Interviewer: The target is the bacterial regulatory protein RecX: MTTSLYQQLLDRAFRLLARKARSAAELRAKLLERAPGEEALVERVLARVRELGYLNDEQLASDYATARLQLKPMGRRRLREELRRRLLPEDAIESALDHAYEQTDEDSLIARAVGRWVRLRGTPRTKADVKRLFDHLVRLGFDYERIRRAVREVSRVRWDEE

The starting nanobody, numbered sequentially rather than by an antibody scheme, is: QVQLQESGGGLVQAGGSLRLSCAASGTISSLNAMGWYRQAPGKEREFVATIMVGDYTSYADSVKGRFTISRDNAKNTVYLQMNSLKPEDTAVYYCAVRRVNYGSEPYWGQGTQVTVSS

In silico complex, binder last:
Amino acid sequence: MTTSLYQQLLDRAFRLLARKARSAAELRAKLLERAPGEEALVERVLARVRELGYLNDEQLASDYATARLQLKPMGRRRLREELRRRLLPEDAIESALDHAYEQTDEDSLIARAVGRWVRLRGTPRTKADVKRLFDHLVRLGFDYERIRRAVREVSRVRWDEE
Amino acid sequence: QVQLQESGGGLVQAGGSLRLSCAASGTISSLNAMGWYRQAPGKEREFVATIMVGDYTSYADSVKGRFTISRDNAKNTVYLQMNSLKPEDTAVYYCAVRRVNYGSEPYWGQGTQVTVSS
Repeated sequence: MTTSLYQQLLDRAFRLLARKARSAAELRAKLLERAPGEEALVERVLARVRELGYLNDEQLASDYATARLQLKPMGRRRLREELRRRLLPEDAIESALDHAYEQTDEDSLIARAVGRWVRLRGTPRTKADVKRLFDHLVRLGFDYERIRRAVREVSRVRWDEE
Repeated sequence: QVQLQESGGGLVQAGGSLRLSCAASGTISSLNAMGWYRQAPGKEREFVATIMVGDYTSYADSVKGRFTISRDNAKNTVYLQMNSLKPEDTAVYYCAVRRVNYGSEPYWGQGTQVTVSS
């Protein structure tokens, strides 16, 4: 018995989803690897998978963003990049970011990041320490002015003492 | 809260068969993929089989043709029929349930021992 290419791709899509959640674009890429040039057929498969409720980019983006901020404080810029690596559409990404940062303000997240850094490396004592902390917070994707204020506050006693 | 209870493990000779069961209780309406993983001594936990609502299945290459996963939706129970067992199938088998379109870790059972002797 010969299984149609449509059914073969549908079976592959469900086997991929059975192992983990995927964005529509991630799944599309995997199916096109199997059947290069079959864009219309792959879109029919994706439509069926979506109809069954097994693809939801908005839900995936929201769940990822919420979980990531609980595990690691980071700024909007970096979280956007992580969501883009999951091949999520821009509207789903921006909605997920808006929701996540309504629940937790950036100053609170910076404070958590500074606290973690200080626990591991101690209060910054030199200009080199301050620069290392500053660069760390920039890599986490936080707003520059918020970083500058947070770094100044954590080192104020050391720098301002007379 | 989700609770998973595995049963059906035991000792069997090579070439024999076992049937594992996993009953899920609690709030499981959003959990639409159920499956089995196994962990042999000194090894990482590895995928064995999974089944989604609509009876779509996936199997590890090492068990294809020998193992069959199935489910009873009314009882929220998943089964793993293991035929033609080999000593390398010896492991603790864990039931797992998750939501297909959600990226979090599965809920895990406590495991059931399967031992296949020569």

Designer: All structures and outcomes here are computed predictions, not measurements, and real binding may differ.

Interviewer: The first step puts phenylalanine in place of Met52, in the binder's CDR2. What happens?

Designer: Met52 rests against the target's Phe14, Leu17, Ala18 and Tyr54. The swap is computed to be neutral, so the parent sequence stays. The ring keeps those partners except Leu17, and the binder shifts, gaining contacts with target Leu10 and Leu52 but losing hydrogen bonds to the backbone of Leu17 and Gly53. This greasy patch seems to accept either side chain, with gains and losses balancing.

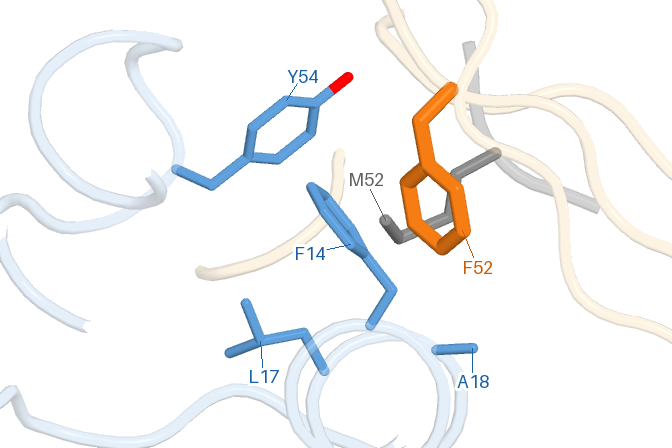
Phenylalanine in place of Met52, with the old side chain gray, the new one orange, and target Phe14, Leu17, Ala18 and Tyr54 blue. Here and below, any dashes link polar atoms that lie close in one sampled model; the text counts only contacts that most of the models share.

Interviewer: What about serine in place of Gly103, in CDR3?

Designer: The glycine only grazes target Ala21 and Leu60. Predicted binding is about the same, and the swap is dropped. Serine reaches target Asp63, while binder Asn101 trades its hydrogen bond to the target backbone at Gly53 for one at Arg22, apparently an even exchange.

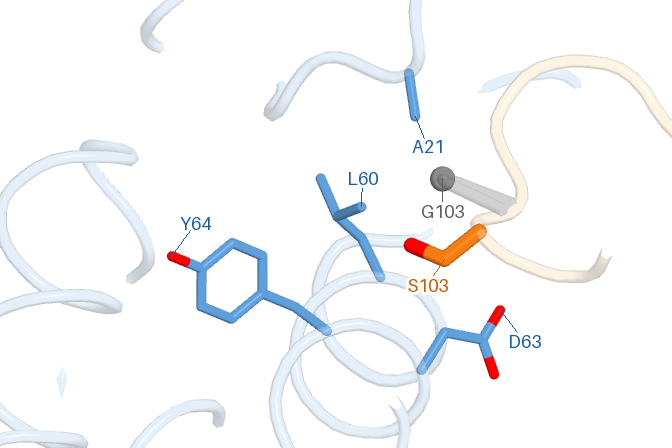
Serine in place of Gly103, with target Ala21, Leu60, Asp63 and Tyr64.

Interviewer: And phenylalanine in place of Tyr59, in CDR2?

Designer: Tyr59 has only a glancing contact with target Arg19. This step is computed to make no real difference, so tyrosine stays. Phenylalanine is just as peripheral, suggesting that the hydroxyl contributes little to the interface.

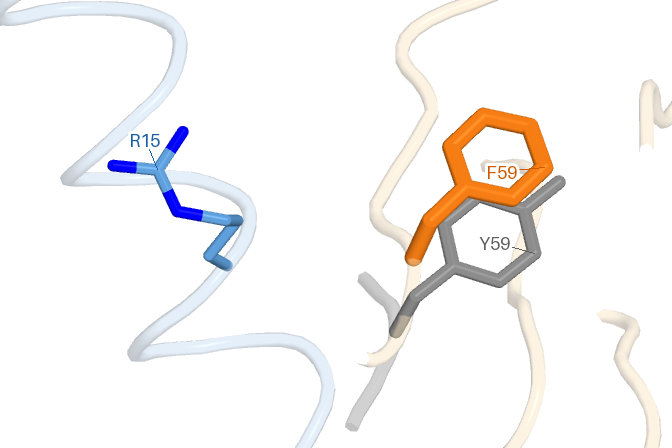
Phenylalanine in place of Tyr59, with target Arg15.

Interviewer: What does isoleucine in place of Val53 do, in the same loop?

Designer: Valine brushes target Tyr54. The complex is predicted to be about as stable as before, and the parent sequence stands. Isoleucine hydrogen-bonds to Tyr54 through its backbone, but binder Met52 loses touch with target Leu17, which may cancel any gain.

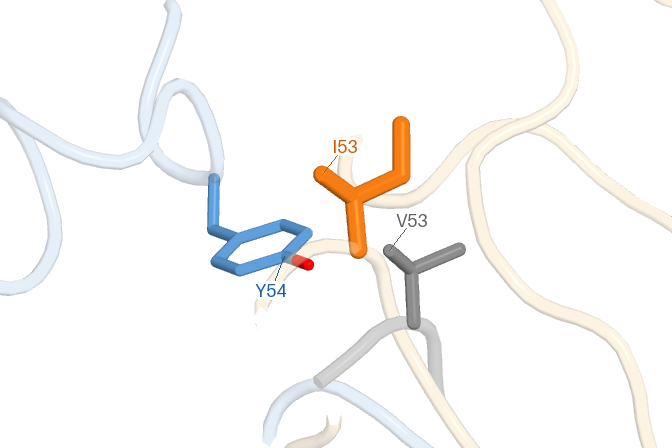
Isoleucine in place of Val53, with target Tyr54.

Interviewer: How does tyrosine in place of Ser58 fare?

Designer: This CDR2 serine lies at the fringe of target Arg15, Ala18 and Arg19. The swap is predicted to destabilize the complex and is discarded. The variant has no reliable placement on RecX, so its contacts are unknown. Perhaps the ring needs more room than the target helix leaves.

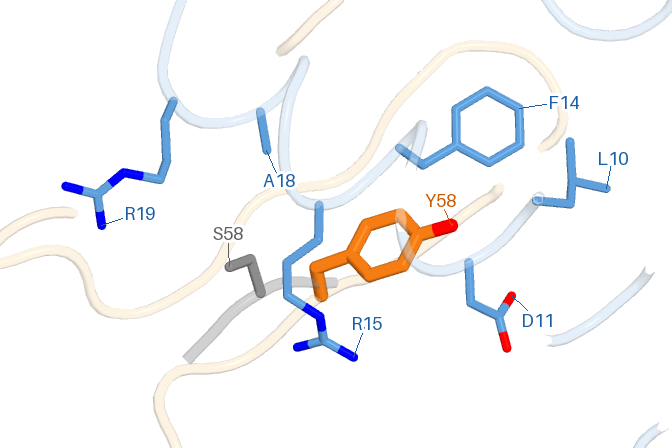
Tyrosine in place of Ser58, with target Leu10, Asp11, Phe14, Arg15, Ala18 and Arg19.

Interviewer: Next is phenylalanine in place of Arg98, in CDR3.

Designer: Arg98 hydrogen-bonds to the backbone of target Leu17 and Ala18 and leans against Lys20. Phenylalanine is predicted to weaken binding, so arginine stays. No dependable arrangement emerges. Backbone carbonyls near the end of a helix often have room for hydrogen bond donors, and phenylalanine offers none, which probably matters here.

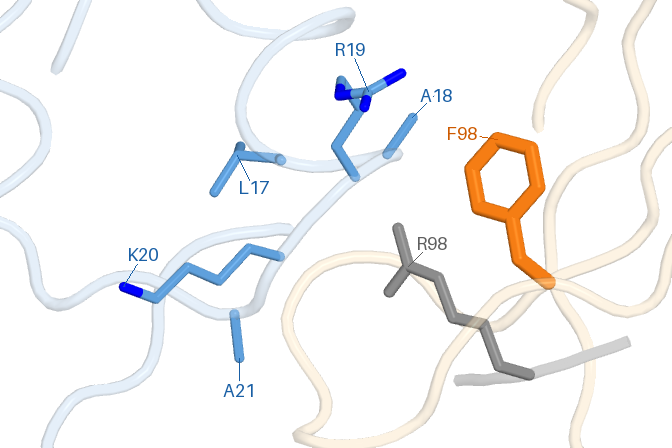
Phenylalanine in place of Arg98, with target Leu17, Ala18, Arg19, Lys20 and Ala21.

Interviewer: And tyrosine in place of Arg98?

Designer: The same backbone bonds and Lys20 contact are at stake. This swap is also computed to be unfavorable and is dropped, with the binder's position uncertain. Tyrosine can donate a hydrogen bond, but a hydroxyl on a rigid ring probably cannot imitate arginine's flexible reach and charged tip.

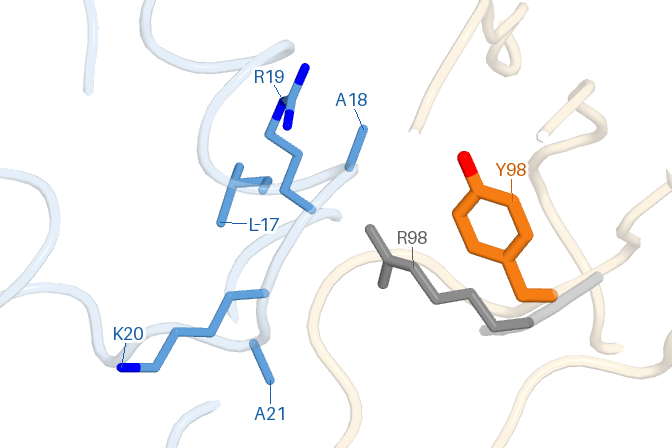
Tyrosine in place of Arg98, with target Leu17 through Ala21.

Interviewer: In CDR1, what comes of threonine in place of Ala33?

Designer: Alanine just reaches target Ala18. Threonine is predicted to destabilize the complex and is not kept. Its contacts cannot be read with confidence, but a branched side chain may crowd a spot suited to a methyl group.

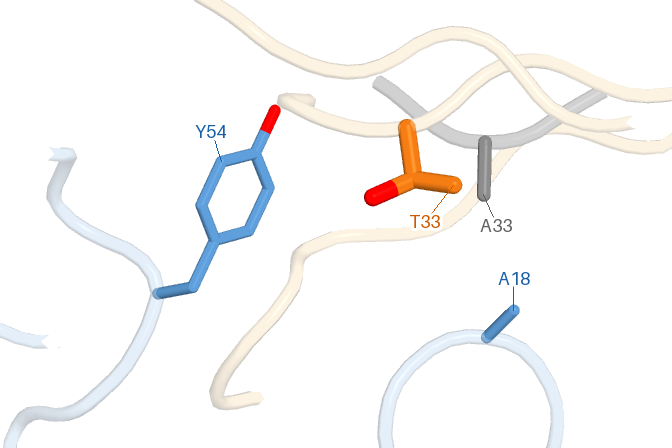
Threonine in place of Ala33, with target Ala18 and Tyr54.

Interviewer: What about lysine in place of Tyr56, in CDR2?

Designer: The tyrosine lies against target Phe14. Lysine is computed to be unfavorable, leaving the parent sequence as it is. The variant finds no convincing fit, plausibly because a charged tip is a poor substitute for a broad nonpolar face beside Phe14.

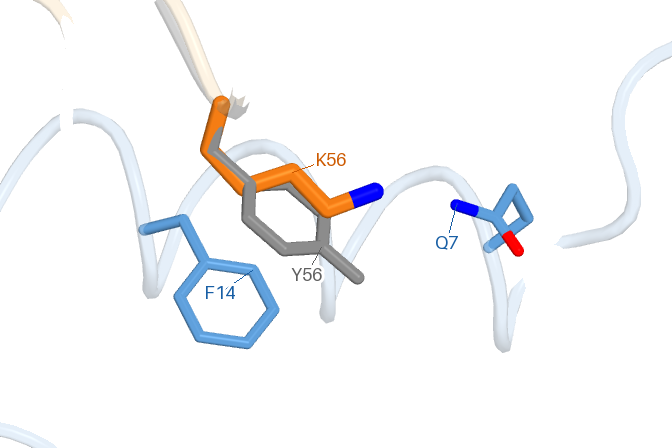
Lysine in place of Tyr56, overlaid on the parent's pose, with target Gln7 and Phe14.

Interviewer: And leucine in place of Val100, in CDR3?

Designer: Valine nestles against target Leu17 and Tyr54. The swap is predicted to weaken binding, so valine remains. The resulting geometry is uncertain. Since both residues are hydrophobic, leucine's extra length or different branching is the likely problem.

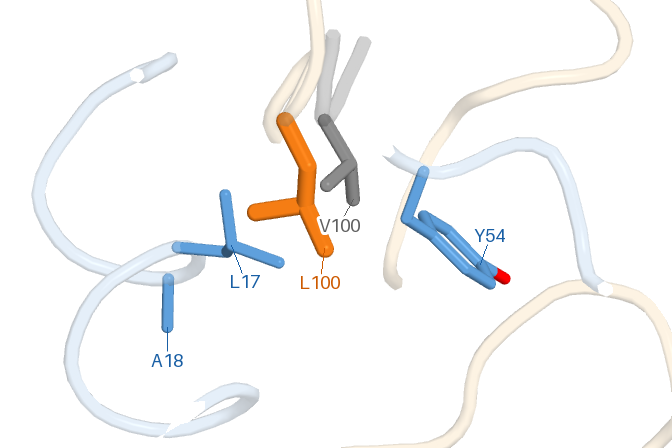
Leucine in place of Val100, with target Leu17, Ala18 and Tyr54.

Interviewer: Next door, what does leucine in place of Arg99 do?

Designer: Arg99 has no consistent contact with the target. Replacing it is computed to be unfavorable, and the swap is dropped. No trustworthy binding arrangement appears, and the contacts do not explain why. The arginine might support the shape of CDR3.

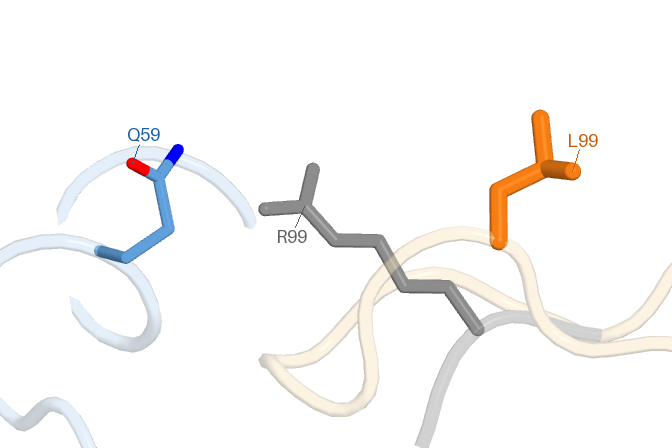
Leucine in place of Arg99, with target Gln59.

Interviewer: How about methionine in place of Tyr56?

Designer: Again, the binder's tyrosine starts against target Phe14. This step is computed to be neutral and is not carried forward. Methionine keeps that contact as the binder shifts, with Asn101 gaining target contacts while Phe47, Met52 and Arg98 lose some. Taken with lysine, this suggests that the position needs nonpolar surface, though not necessarily a ring.

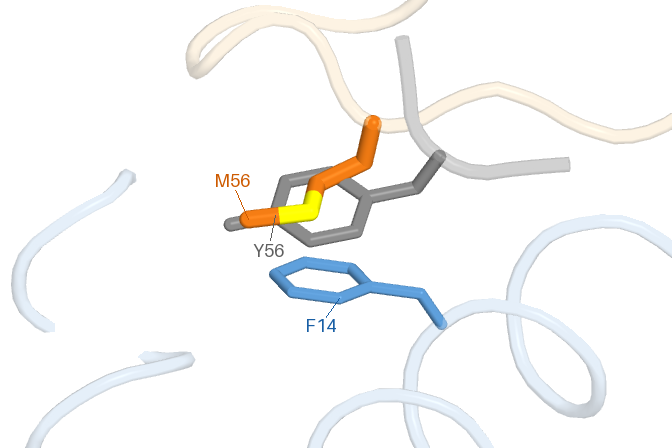
Methionine in place of Tyr56, with target Phe14.

Interviewer: What happens with leucine in place of Arg98?

Designer: This is the binder arginine that holds the backbone of target Leu17 and Ala18 and touches Lys20. Leucine is predicted to destabilize the complex and is discarded, again with no clear placement. Aromatic and aliphatic replacements all fall short, which points to arginine's hydrogen-bonding tip as the feature that matters.

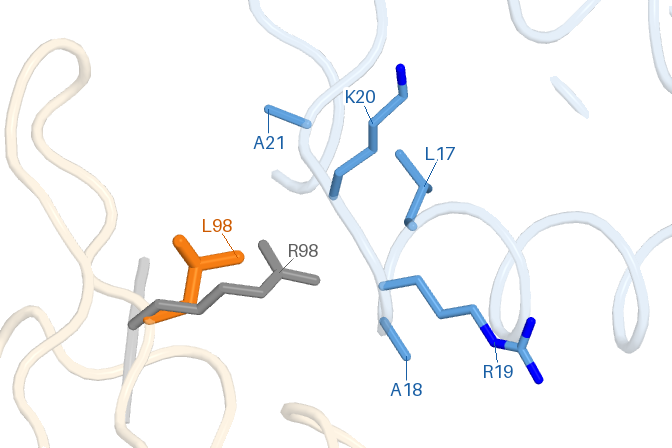
Leucine in place of Arg98, overlaid on the parent's pose, with target Leu17 through Ala21.

Interviewer: And arginine in place of Ser30, in CDR1?

Designer: Ser30 makes no lasting contact with RecX. The swap is predicted to strengthen binding greatly, and this variant becomes the parent sequence. Arg30 hydrogen-bonds to the backbone of target Leu52, and its own backbone bonds to target Tyr54. Elsewhere, binder Ser104 meets target Asp63, while binder Met52 loses target Leu17. The long side chain probably spans a gap that serine cannot, anchoring CDR1 to the target.

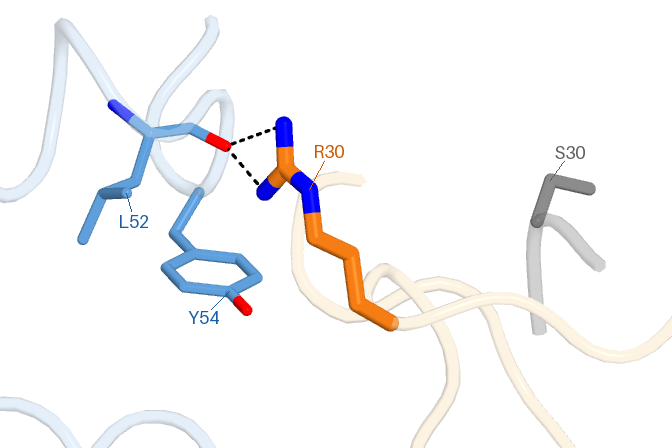
Arginine in place of Ser30, with the earlier binder overlaid on the new pose beside target Leu52 and Tyr54.

Interviewer: On that parent sequence, what does glycine in place of Tyr102 do?

Designer: This CDR3 tyrosine sits against target Gln59 and Asp63. Glycine is computed to be favorable and is carried forward alongside Arg30. It only skims target Ala21, Gln59, Leu60 and Asp63, so new contacts do not account for the gain. Removing a bulky ring from a polar surface, or freeing the backbone, may let the loop settle more comfortably.

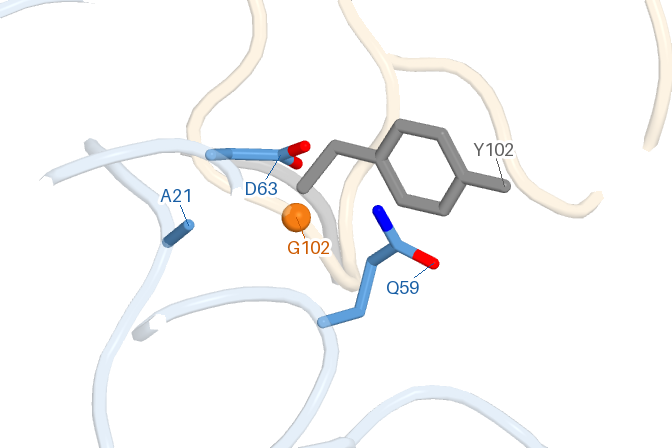
Glycine in place of Tyr102, with target Ala21, Gln59 and Asp63.

Interviewer: And alanine in place of Asn101, just beside it?

Designer: In the current parent sequence, Asn101 hydrogen-bonds to the backbone of target Gly53 and touches Tyr54. Alanine is predicted to stabilize the complex, so it is kept too. It gives up the hydrogen bond, retains Tyr54 and adds target Leu55. A methyl group may fit this target loop better than an amide, which must shed water to make its bond.

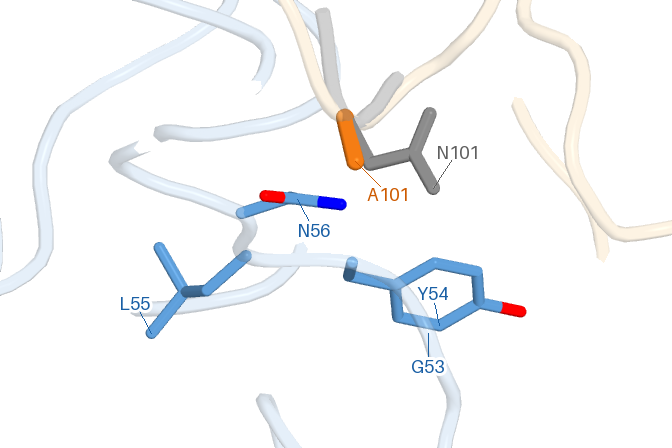
Alanine in place of Asn101, with target Gly53, Tyr54, Leu55 and Asn56.

Interviewer: Which design comes out best overall?

Designer: The one combining Arg30, Ala101 and Gly102, which has a confidently modelled interface and is predicted to bind far better than the start: QVQLQESGGGLVQAGGSLRLSCAASGTISRLNAMGWYRQAPGKEREFVATIMVGDYTSYADSVKGRFTISRDNAKNTVYLQMNSLKPEDTAVYYCAVRRVAGGSEPYWGQGTQVTVSS

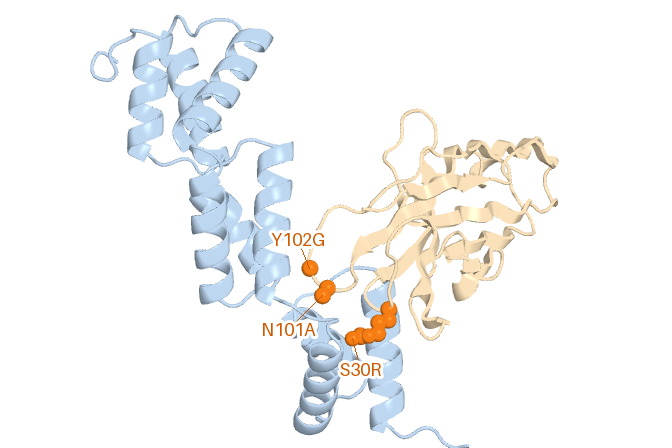
The whole final complex, with RecX pale blue, the binder pale orange, and the side chains that differ from the start as orange spheres.

Interviewer: So what does this target want from a binder?

Designer: The predictions favor nonpolar cover for the target's Phe14, Ala18 and Tyr54, bordered by hydrogen bonds to its backbone. Binder Met52 spans that patch, and phenylalanine serves about equally. Binder Leu31, Val100 and Ala101 gather around Tyr54, with compact side chains preferred at 100 and 101. Position 56 takes tyrosine or methionine against Phe14, and in the final design its tyrosine also hydrogen-bonds to target Asp11.

At the borders, the predictions favor arginine at binder positions 30 and 98, reaching the target backbone at Leu52 and at Leu17 and Ala18, respectively. Binder Thr50 also bonds to the Ala18 backbone, while Phe47 and Ser58 meet target Arg19. In CDR3, glycine is preferred over tyrosine at 102, and the backbones of Gly103 and Ser104 bond to target Asp63.

The predictions argue against hydrophobic replacements for the binder's Arg98, lysine at 56, and added bulk like that tried at 33, 58 and 100. They also favor keeping Arg99 over leucine, a reminder that a residue with no steady target contact is not necessarily free to change.